# Fitting a nanobody to an acyl carrier protein

A helical surface that mixes acidic, basic and hydrophobic side chains poses an awkward problem: a binder must cover the greasy patches while finding partners for the charges between them. Here that surface belongs to an acyl carrier protein from Pseudonocardiaceae, possibly one domain of a larger chain.

Target sequence: MTARLREILVDLLDLDRELADTDGRHTVEDWNSLAHVRIVHALETEFAVRLPDWVLTADRITVAELAKLIESA

Starting nanobody: QVQLVEYGGGSVQAGGYLRLSCVASGSISSIIDVGWYRQAPGKERELVASISSSGRTSYADSVKGRFTISRDNAKNTVYLQMNSLKPEDTAVYYCAALSLSGSIREYWGQGTQVTVSS

Co-folded model of the target and the binder:
């Protein structure tokens, strides 16, 4: 699960580095609001979950927090 | 591969309405969202509204309550109903789709002009 989550993030953000658990919208320059909506939609589709509505507008959400939300959904 | 074609643009007076259509064709089964974006001269392209394959919608604050995105799966068409139009809504409107089939792919339509006169 966490490995696939990171793959989607790296692919969607076009990154050339790994993401740490503490990385998130506030630490990755290209993780803007458009990318964030796309990320949420991709994660919901890939993992067949519905994330809470507040996630769509969260300014400071980390990889670890996303993983935890997906696991508990 | 996915092809997107926008319809429904035009000129209207402030307070008017338009409905845009985005018709998708090709390998559409892997599409995870479809969105409407707009770009005014001298400005960056911005998200207006999106709808996911599960039906989750998202709107820019500037259009909430005035614009509605919807989908007709039988016609492979996504609509943007634009009500209470303002001159600041003037822009080229683009339809874009995101697909996930192993890797992520992004597809864009050609754009349609919306012009709102005061």
């Amino acid at each position: 699960m966490t490995a696939r989550l990171r793959e989607i993030l790296v692919d969607l953000l076009d990154l050339d580095r790994e993401l740490a658990d503490t990385d998130g919208r506030h630490t990755v320059e290209d993780w803007n609001s458009l990318a964030h909506v796309r990320i949420v939609h991709a994660l919901e589709t890939e993992f067949a979950v519905r994330l809470p509505d507040w996630v769509l507008t969260a300014d400071r959400i980390t990889v670890a927090e996303l993983a935890k939300l997906i696991e508990s959904a | 591969q996915v092809q997107l074609v926008e319809y429904g643009g035009g000129s209207v007076q402030a307070g008017g309405y338009l409905r845009l259509s985005c018709v998708a064709s090709g390998s559409i089964s892997s599409i995870i969202d479809v969105g409407w974006y707009r770009q005014a001269p001298g400005k960056e392209r911005e998200l207006v509204a999106s709808i996911s394959s599960s039906g989750r919608t998202s709107y820019a604050d500037s259009v909430k309550g005035r614009f509605t995105i919807s989908r007709d799966n039988a016609k492979n068409t996504v609509y943007l109903q634009m009500n209470s139009l303002k001159p600041e809504d003037t822009a080229v409107y683009y339809c874009a789709a995101l697909s996930l089939s192993g890797s992520i792919r992004e597809y864009w339509g050609q754009g349609t002009q919306v012009t709102v006169s005061s």

All structures and binding outcomes here are computed, and none is measured. Residues are numbered sequentially along each chain, without an antibody numbering scheme.

The nanobody starts out touching the target with its framework and all three binding loops, CDR1, CDR2 and CDR3. Each candidate makes replacements in the working design, the best nanobody so far, and is compared with it.

## Aspartate 33 to tyrosine, serine 52 to leucine

What do bulkier side chains do in CDR1 and CDR2?

Result: The pair is predicted to be damaging. Both original residues lie against target His41, with Asp33 hydrogen bonding to it. The candidate has no reliable binding pose, perhaps through crowding, though neither replacement can be singled out.

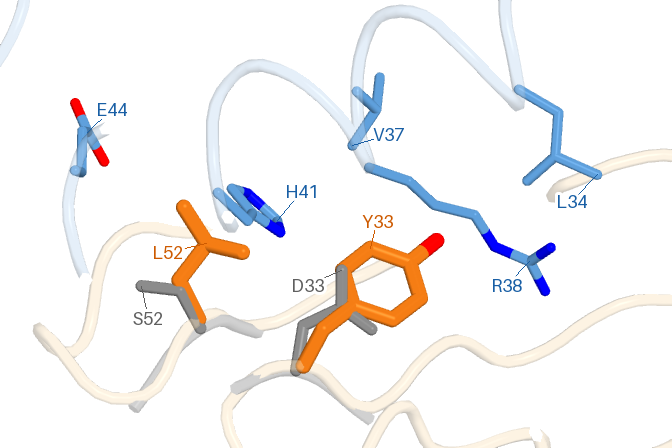
Aspartate 33 to tyrosine and serine 52 to leucine, overlaid on the earlier pose near target Arg38 and His41, with old side chains gray, new ones orange and target residues blue. The close-ups each come from a single predicted structure, whose polar contacts are dashed; the text follows the consensus of the predictions, so the two can differ.

## Aspartate 33 to glutamate

Does a longer acid suit CDR1?

Result: Computed binding goes down. Aspartate hydrogen bonds to target His41, while the glutamate candidate cannot be placed with confidence. The charge is unchanged, so reach probably matters.

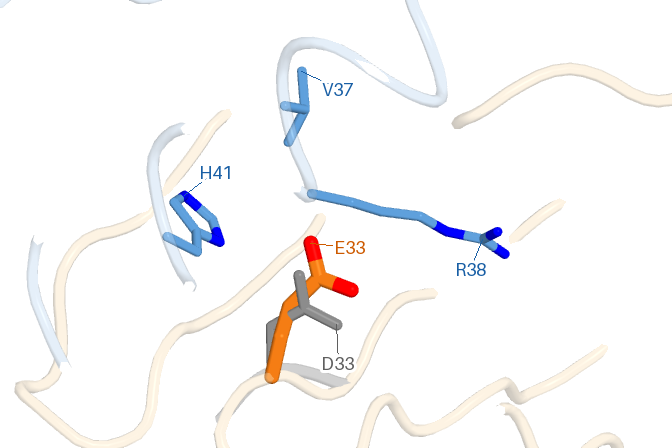
Aspartate 33 to glutamate, beside target Val37, Arg38 and His41.

## Serine 52 to glycine

What happens when this CDR2 side chain is removed?

Result: Computed binding goes up sharply, and Gly52 enters the working design. Serine rested against target His41, which glycine only grazes. Binder Ser54 gains a hydrogen bond to target Glu44, while binder Arg56 and Ser58 meet target His41 and Val37, respectively. The extra room or flexibility seems to let the loop settle closer.

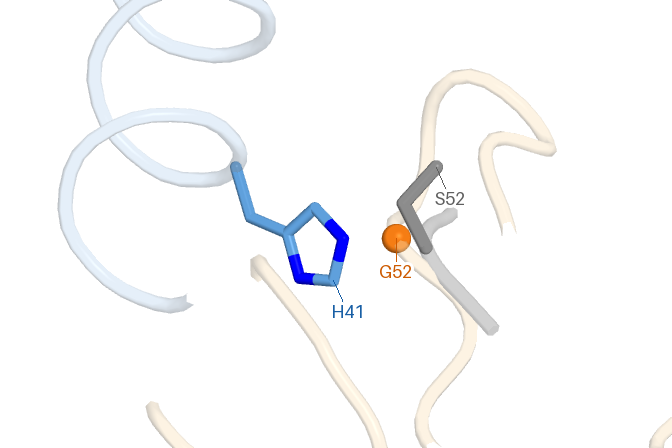
Serine 52 to glycine, beside target His41.

## Glycine 52 to alanine

How does a methyl group fare here?

Result: It scores below the working design. Alanine restores direct packing against target His41, but binder Arg56 leaves that ring and binder Ser54 loses its bond to target Glu44. Even a small side chain appears to hold the loop away.

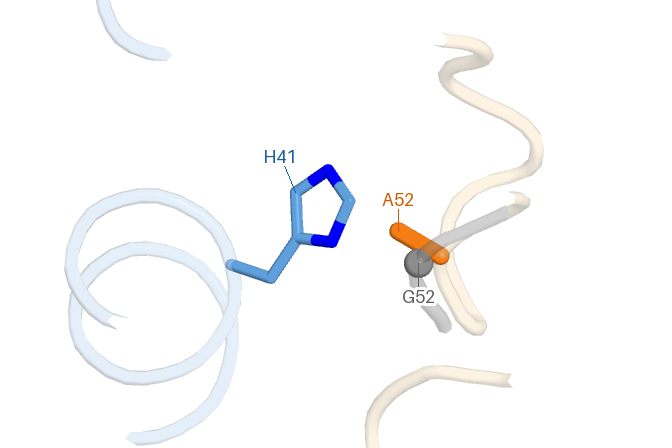
Glycine 52 to alanine, next to target His41.

## Isoleucine 51 to glutamine

What does a polar amide do at this CDR2 position?

Result: It is predicted to be harmful. Both side chains only brush target His41, while binder Ile32 shifts from target Thr45 to His41. These contacts offer no clear explanation.

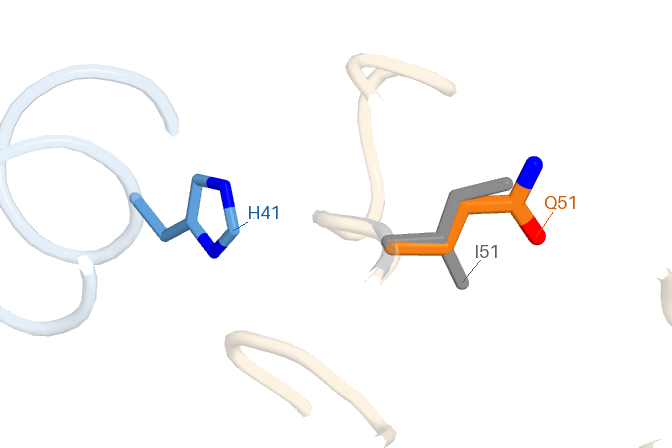
Isoleucine 51 to glutamine, near target His41.

## Arginine 56 to serine

What if a long, positive CDR2 residue becomes short and neutral?

Result: Computed binding falls. Arginine forms salt bridges with target Glu44 and Asp53, bonds to the Leu51 backbone and lies along nearby side chains. Serine makes hydrogen bonds to target His41, Glu44 and Arg50 and removes a like-charge pairing with Arg50, but apparently cannot make up for the lost bridges and packing.

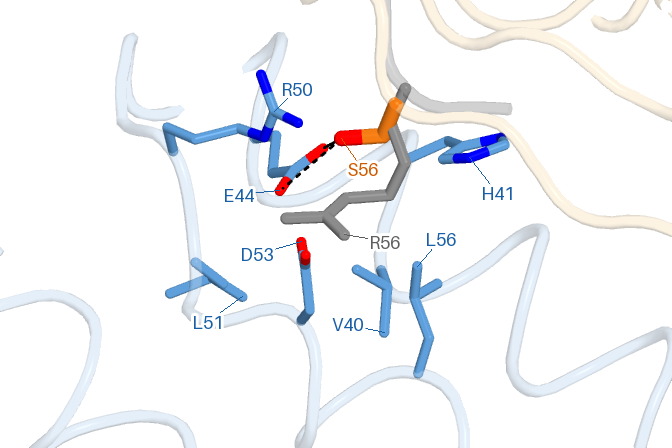
Arginine 56 to serine, among target His41, Glu44, Arg50 and Asp53.

## Serine 54 to asparagine, serine 103 to lysine

How do an amide in CDR2 and a positive charge in CDR3 fare together?

Result: The pair is predicted to be advantageous, and both are carried forward. Asn54 keeps the hydrogen bond to target Glu44, and Lys103, like serine, scarcely reaches target Asp11. Binder Ser50 takes over from Asp33 in bonding to target His41. Lysine's attraction to the nearby acid may help, but the credit cannot be divided.

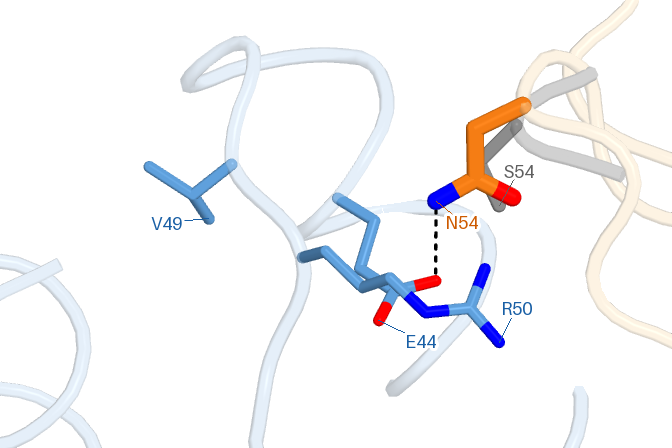
Serine 54 to asparagine, near target Glu44, Val49 and Arg50.

## Glycine 52 to serine, serine 53 to arginine

What follows from enlarging these CDR2 neighbors?

Result: The candidate scores far below the working design. Ser52 leans on target His41, and Arg53 loses serine's hydrogen bond to target Thr45. Binder Asp33 regains its bond to target His41, but binder Ser50, Asn54 and Arg56 all lose interactions. This resembles the alanine candidate, although either replacement could contribute.

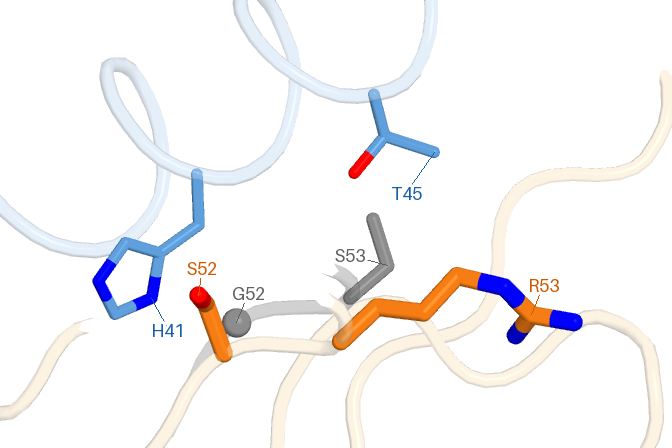
Glycine 52 to serine and serine 53 to arginine, beside target His41 and Thr45.

## Threonine 57 to leucine

Does a more hydrophobic residue suit this part of CDR2?

Result: It is predicted to be very damaging. Either residue only skims target Leu56. Some packing is gained elsewhere, and the hydrogen bond to target His41 passes from binder Ser50 to Asp33. That hardly explains so large a drop; threonine may support the loop's shape.

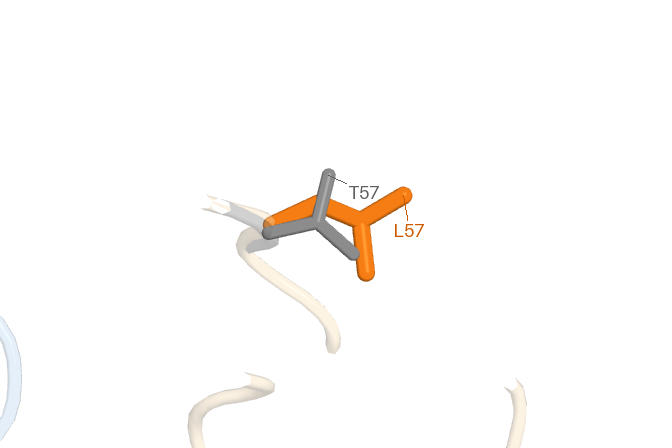
Threonine 57 to leucine, with no target residue close enough to draw.

## Glycine 52 to histidine, leucine 100 to valine

What about a ring in CDR2 with a shorter side chain in CDR3?

Result: Computed binding goes down steeply. Glycine sat lightly beside target His41 and leucine touched target Ile8 and Glu46, but this candidate yields no dependable pose. Crowding at binder position 52 would fit earlier candidates, though valine's part is unknown.

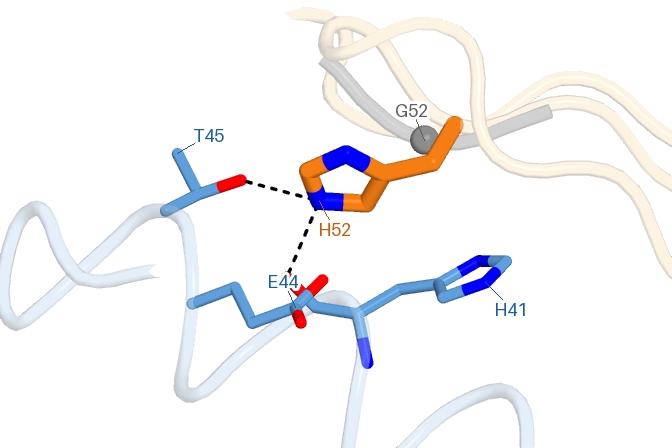
Glycine 52 to histidine, near target His41, Glu44 and Thr45.

## Glycine 52 to serine, arginine 56 to leucine

How does CDR2 respond to gaining a hydroxyl and shedding a charge?

Result: The pair is predicted to be very harmful. Its placement is too uncertain to read new contacts. Serine presumably fills the space beside target His41, and leucine cannot form arginine's salt bridges with target Glu44 and Asp53, so both may matter.

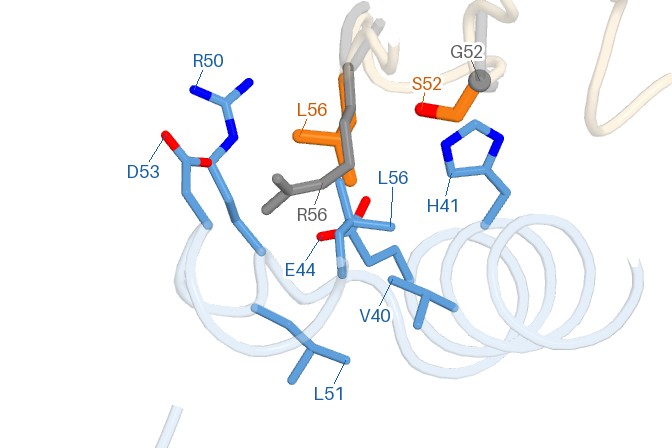
Glycine 52 to serine and arginine 56 to leucine, among target His41, Glu44 and Asp53.

## Serine 58 to valine

What does a small, branched hydrocarbon do toward the end of CDR2?

Result: It scores above the working design and is kept. Serine touched target Val37, while valine reaches both Val37 and Leu56, plausibly a better match for these nonpolar neighbors. Binder Ser53 also gains packing against target Thr45.

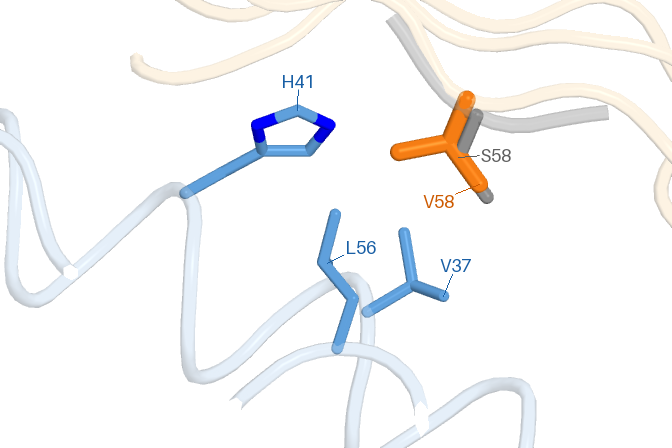
Serine 58 to valine, beside target Val37, His41 and Leu56.

## Glutamate 106 to arginine

What happens when this CDR3 charge is reversed?

Result: Computed binding drops sharply. Glutamate forms a salt bridge with target Arg38. Arginine puts a positive charge there instead, probably turning attraction into repulsion.

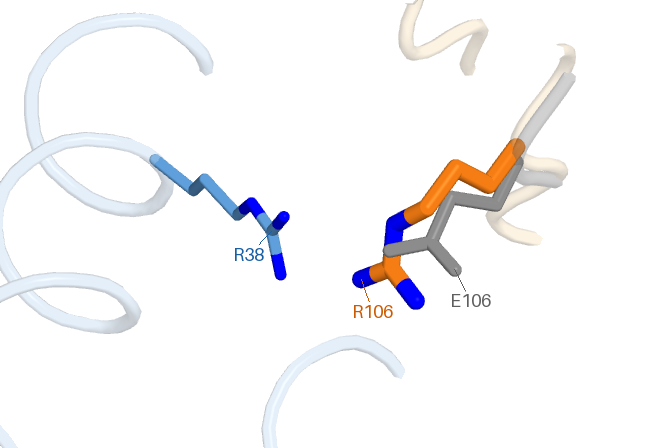
Glutamate 106 to arginine, next to target Arg38.

## Arginine 56 to histidine

How does a polar ring compare with arginine in CDR2?

Result: It scores far below the working design. Histidine hydrogen bonds to target Glu44 and Asp53, but the salt bridges and the bond to the target's Leu51 backbone disappear. Taken with the serine candidate, this suggests that charge and reach matter here.

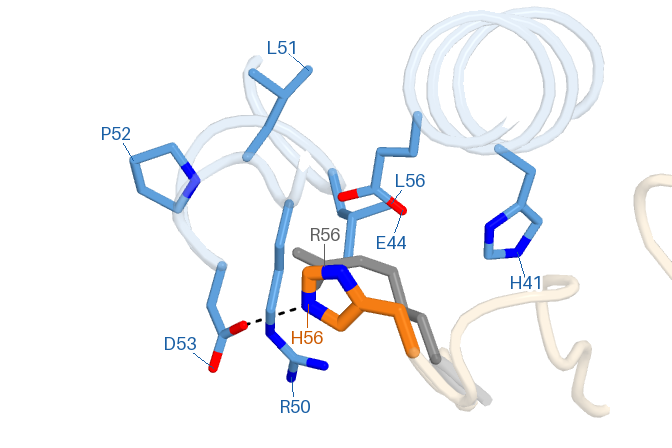
Arginine 56 to histidine, among target Glu44, Leu51 and Asp53.

## Serine 53 to lysine

What does a long, charged side chain do at this CDR2 position?

Result: It is predicted to be tolerated, scoring about level, and the working design keeps serine. Lysine loses the hydrogen bond to target Thr45 but still lies against it, so that bond seems dispensable.

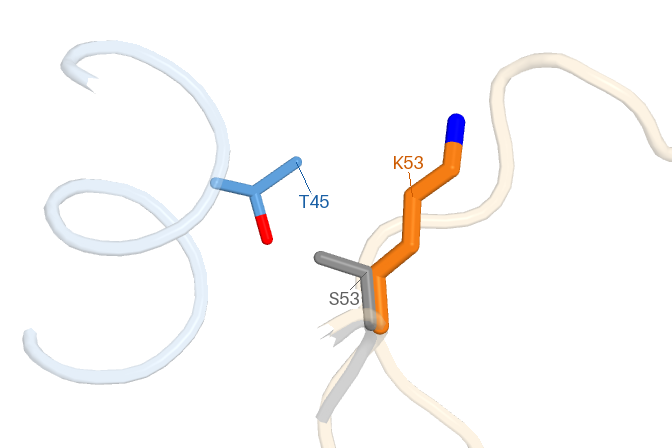
Serine 53 to lysine, beside target Thr45.

## Serine 50 to leucine

Does hydrophobic bulk suit the start of CDR2?

Result: It is predicted to be strongly damaging. Leucine trades serine's hydrogen bond to target His41 for packing against Val37 and His41. Binder Asp33 picks up the bond, but binder Ser53, Arg56 and Val58 each lose some packing, as though the bulk displaces the loop.

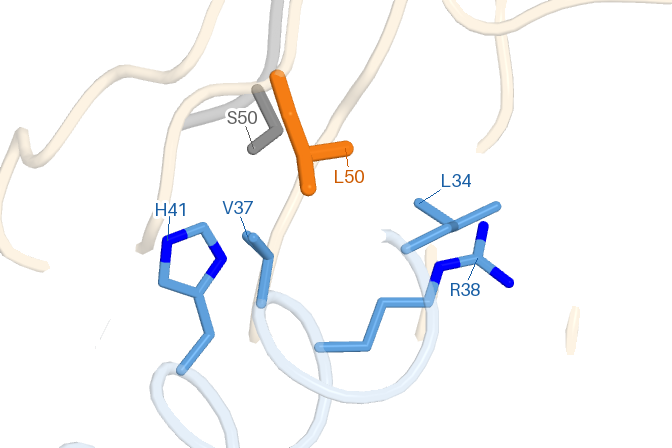
Serine 50 to leucine, near target Leu34, Val37, Arg38 and His41.

## Leucine 98 to arginine

What if this nonpolar CDR3 residue takes on a charge?

Result: Computed binding goes down. Leucine rests against target Arg38. Arginine keeps that contact and bonds to its backbone, but brings like charges together, which may outweigh the gain. Binder Tyr37 also loses contact with target Leu34.

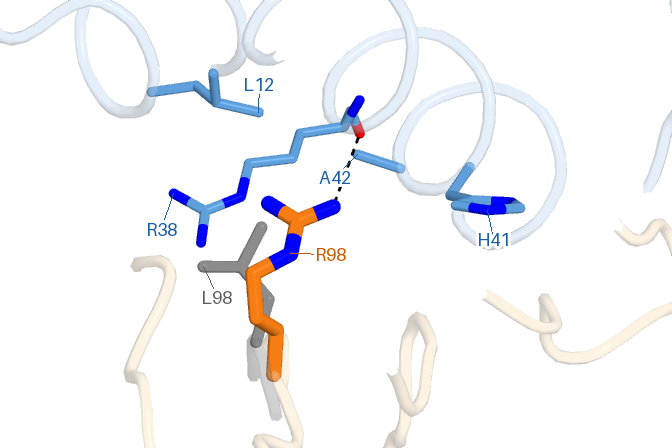
Leucine 98 to arginine, among target Leu12, Arg38, His41 and Ala42.

## The resulting design

The best design carries serine 52 to glycine, serine 54 to asparagine, serine 58 to valine and serine 103 to lysine. Its computed binding is far above that of the starting nanobody, and its interface is predicted with confidence.

Final sequence: QVQLVEYGGGSVQAGGYLRLSCVASGSISSIIDVGWYRQAPGKERELVASIGSNGRTVYADSVKGRFTISRDNAKNTVYLQMNSLKPEDTAVYYCAALSLSGKIREYWGQGTQVTVSS

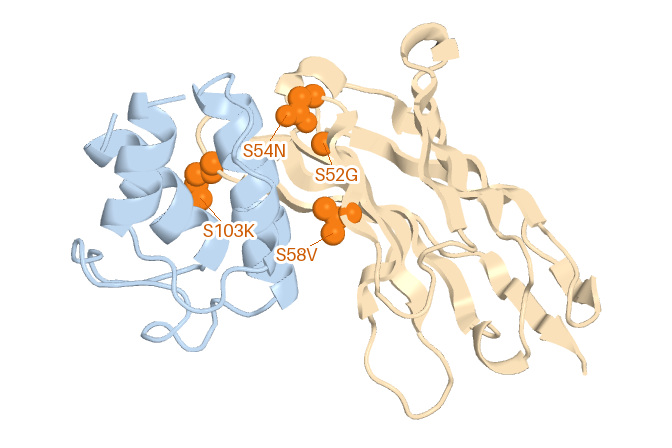
The final complex, with the target pale blue, the binder pale orange and side chains that differ from the start as orange spheres.

## What this target wants from a binder

The predictions favor a CDR2 that fits closely around target His41, with glycine at binder position 52 and a small hydrogen bonding residue at 50. Binder Arg56 supplies a long, positive side chain for target Glu44 and Asp53, supported by the bond from binder Asn54 to target Glu44. A compact hydrophobic residue at binder position 58 covers target Val37 and Leu56, while binder position 53 accepts either serine or lysine.

In CDR3, they favor meeting target Arg38 with an acid at binder position 106 and a nonpolar side chain at 98. Binder Leu100, Lys103 and Ile104 cover the target's Ile8, Asp11 and Leu12 patch, though their separate contributions are untested.

The predictions argue against added bulk at binder positions 50 and 52, shorter neutral residues at 56, and positive charge beside target Arg38. They also favor leaving binder Asp33, Ile51 and Thr57 alone, even though the last two hardly touch the target.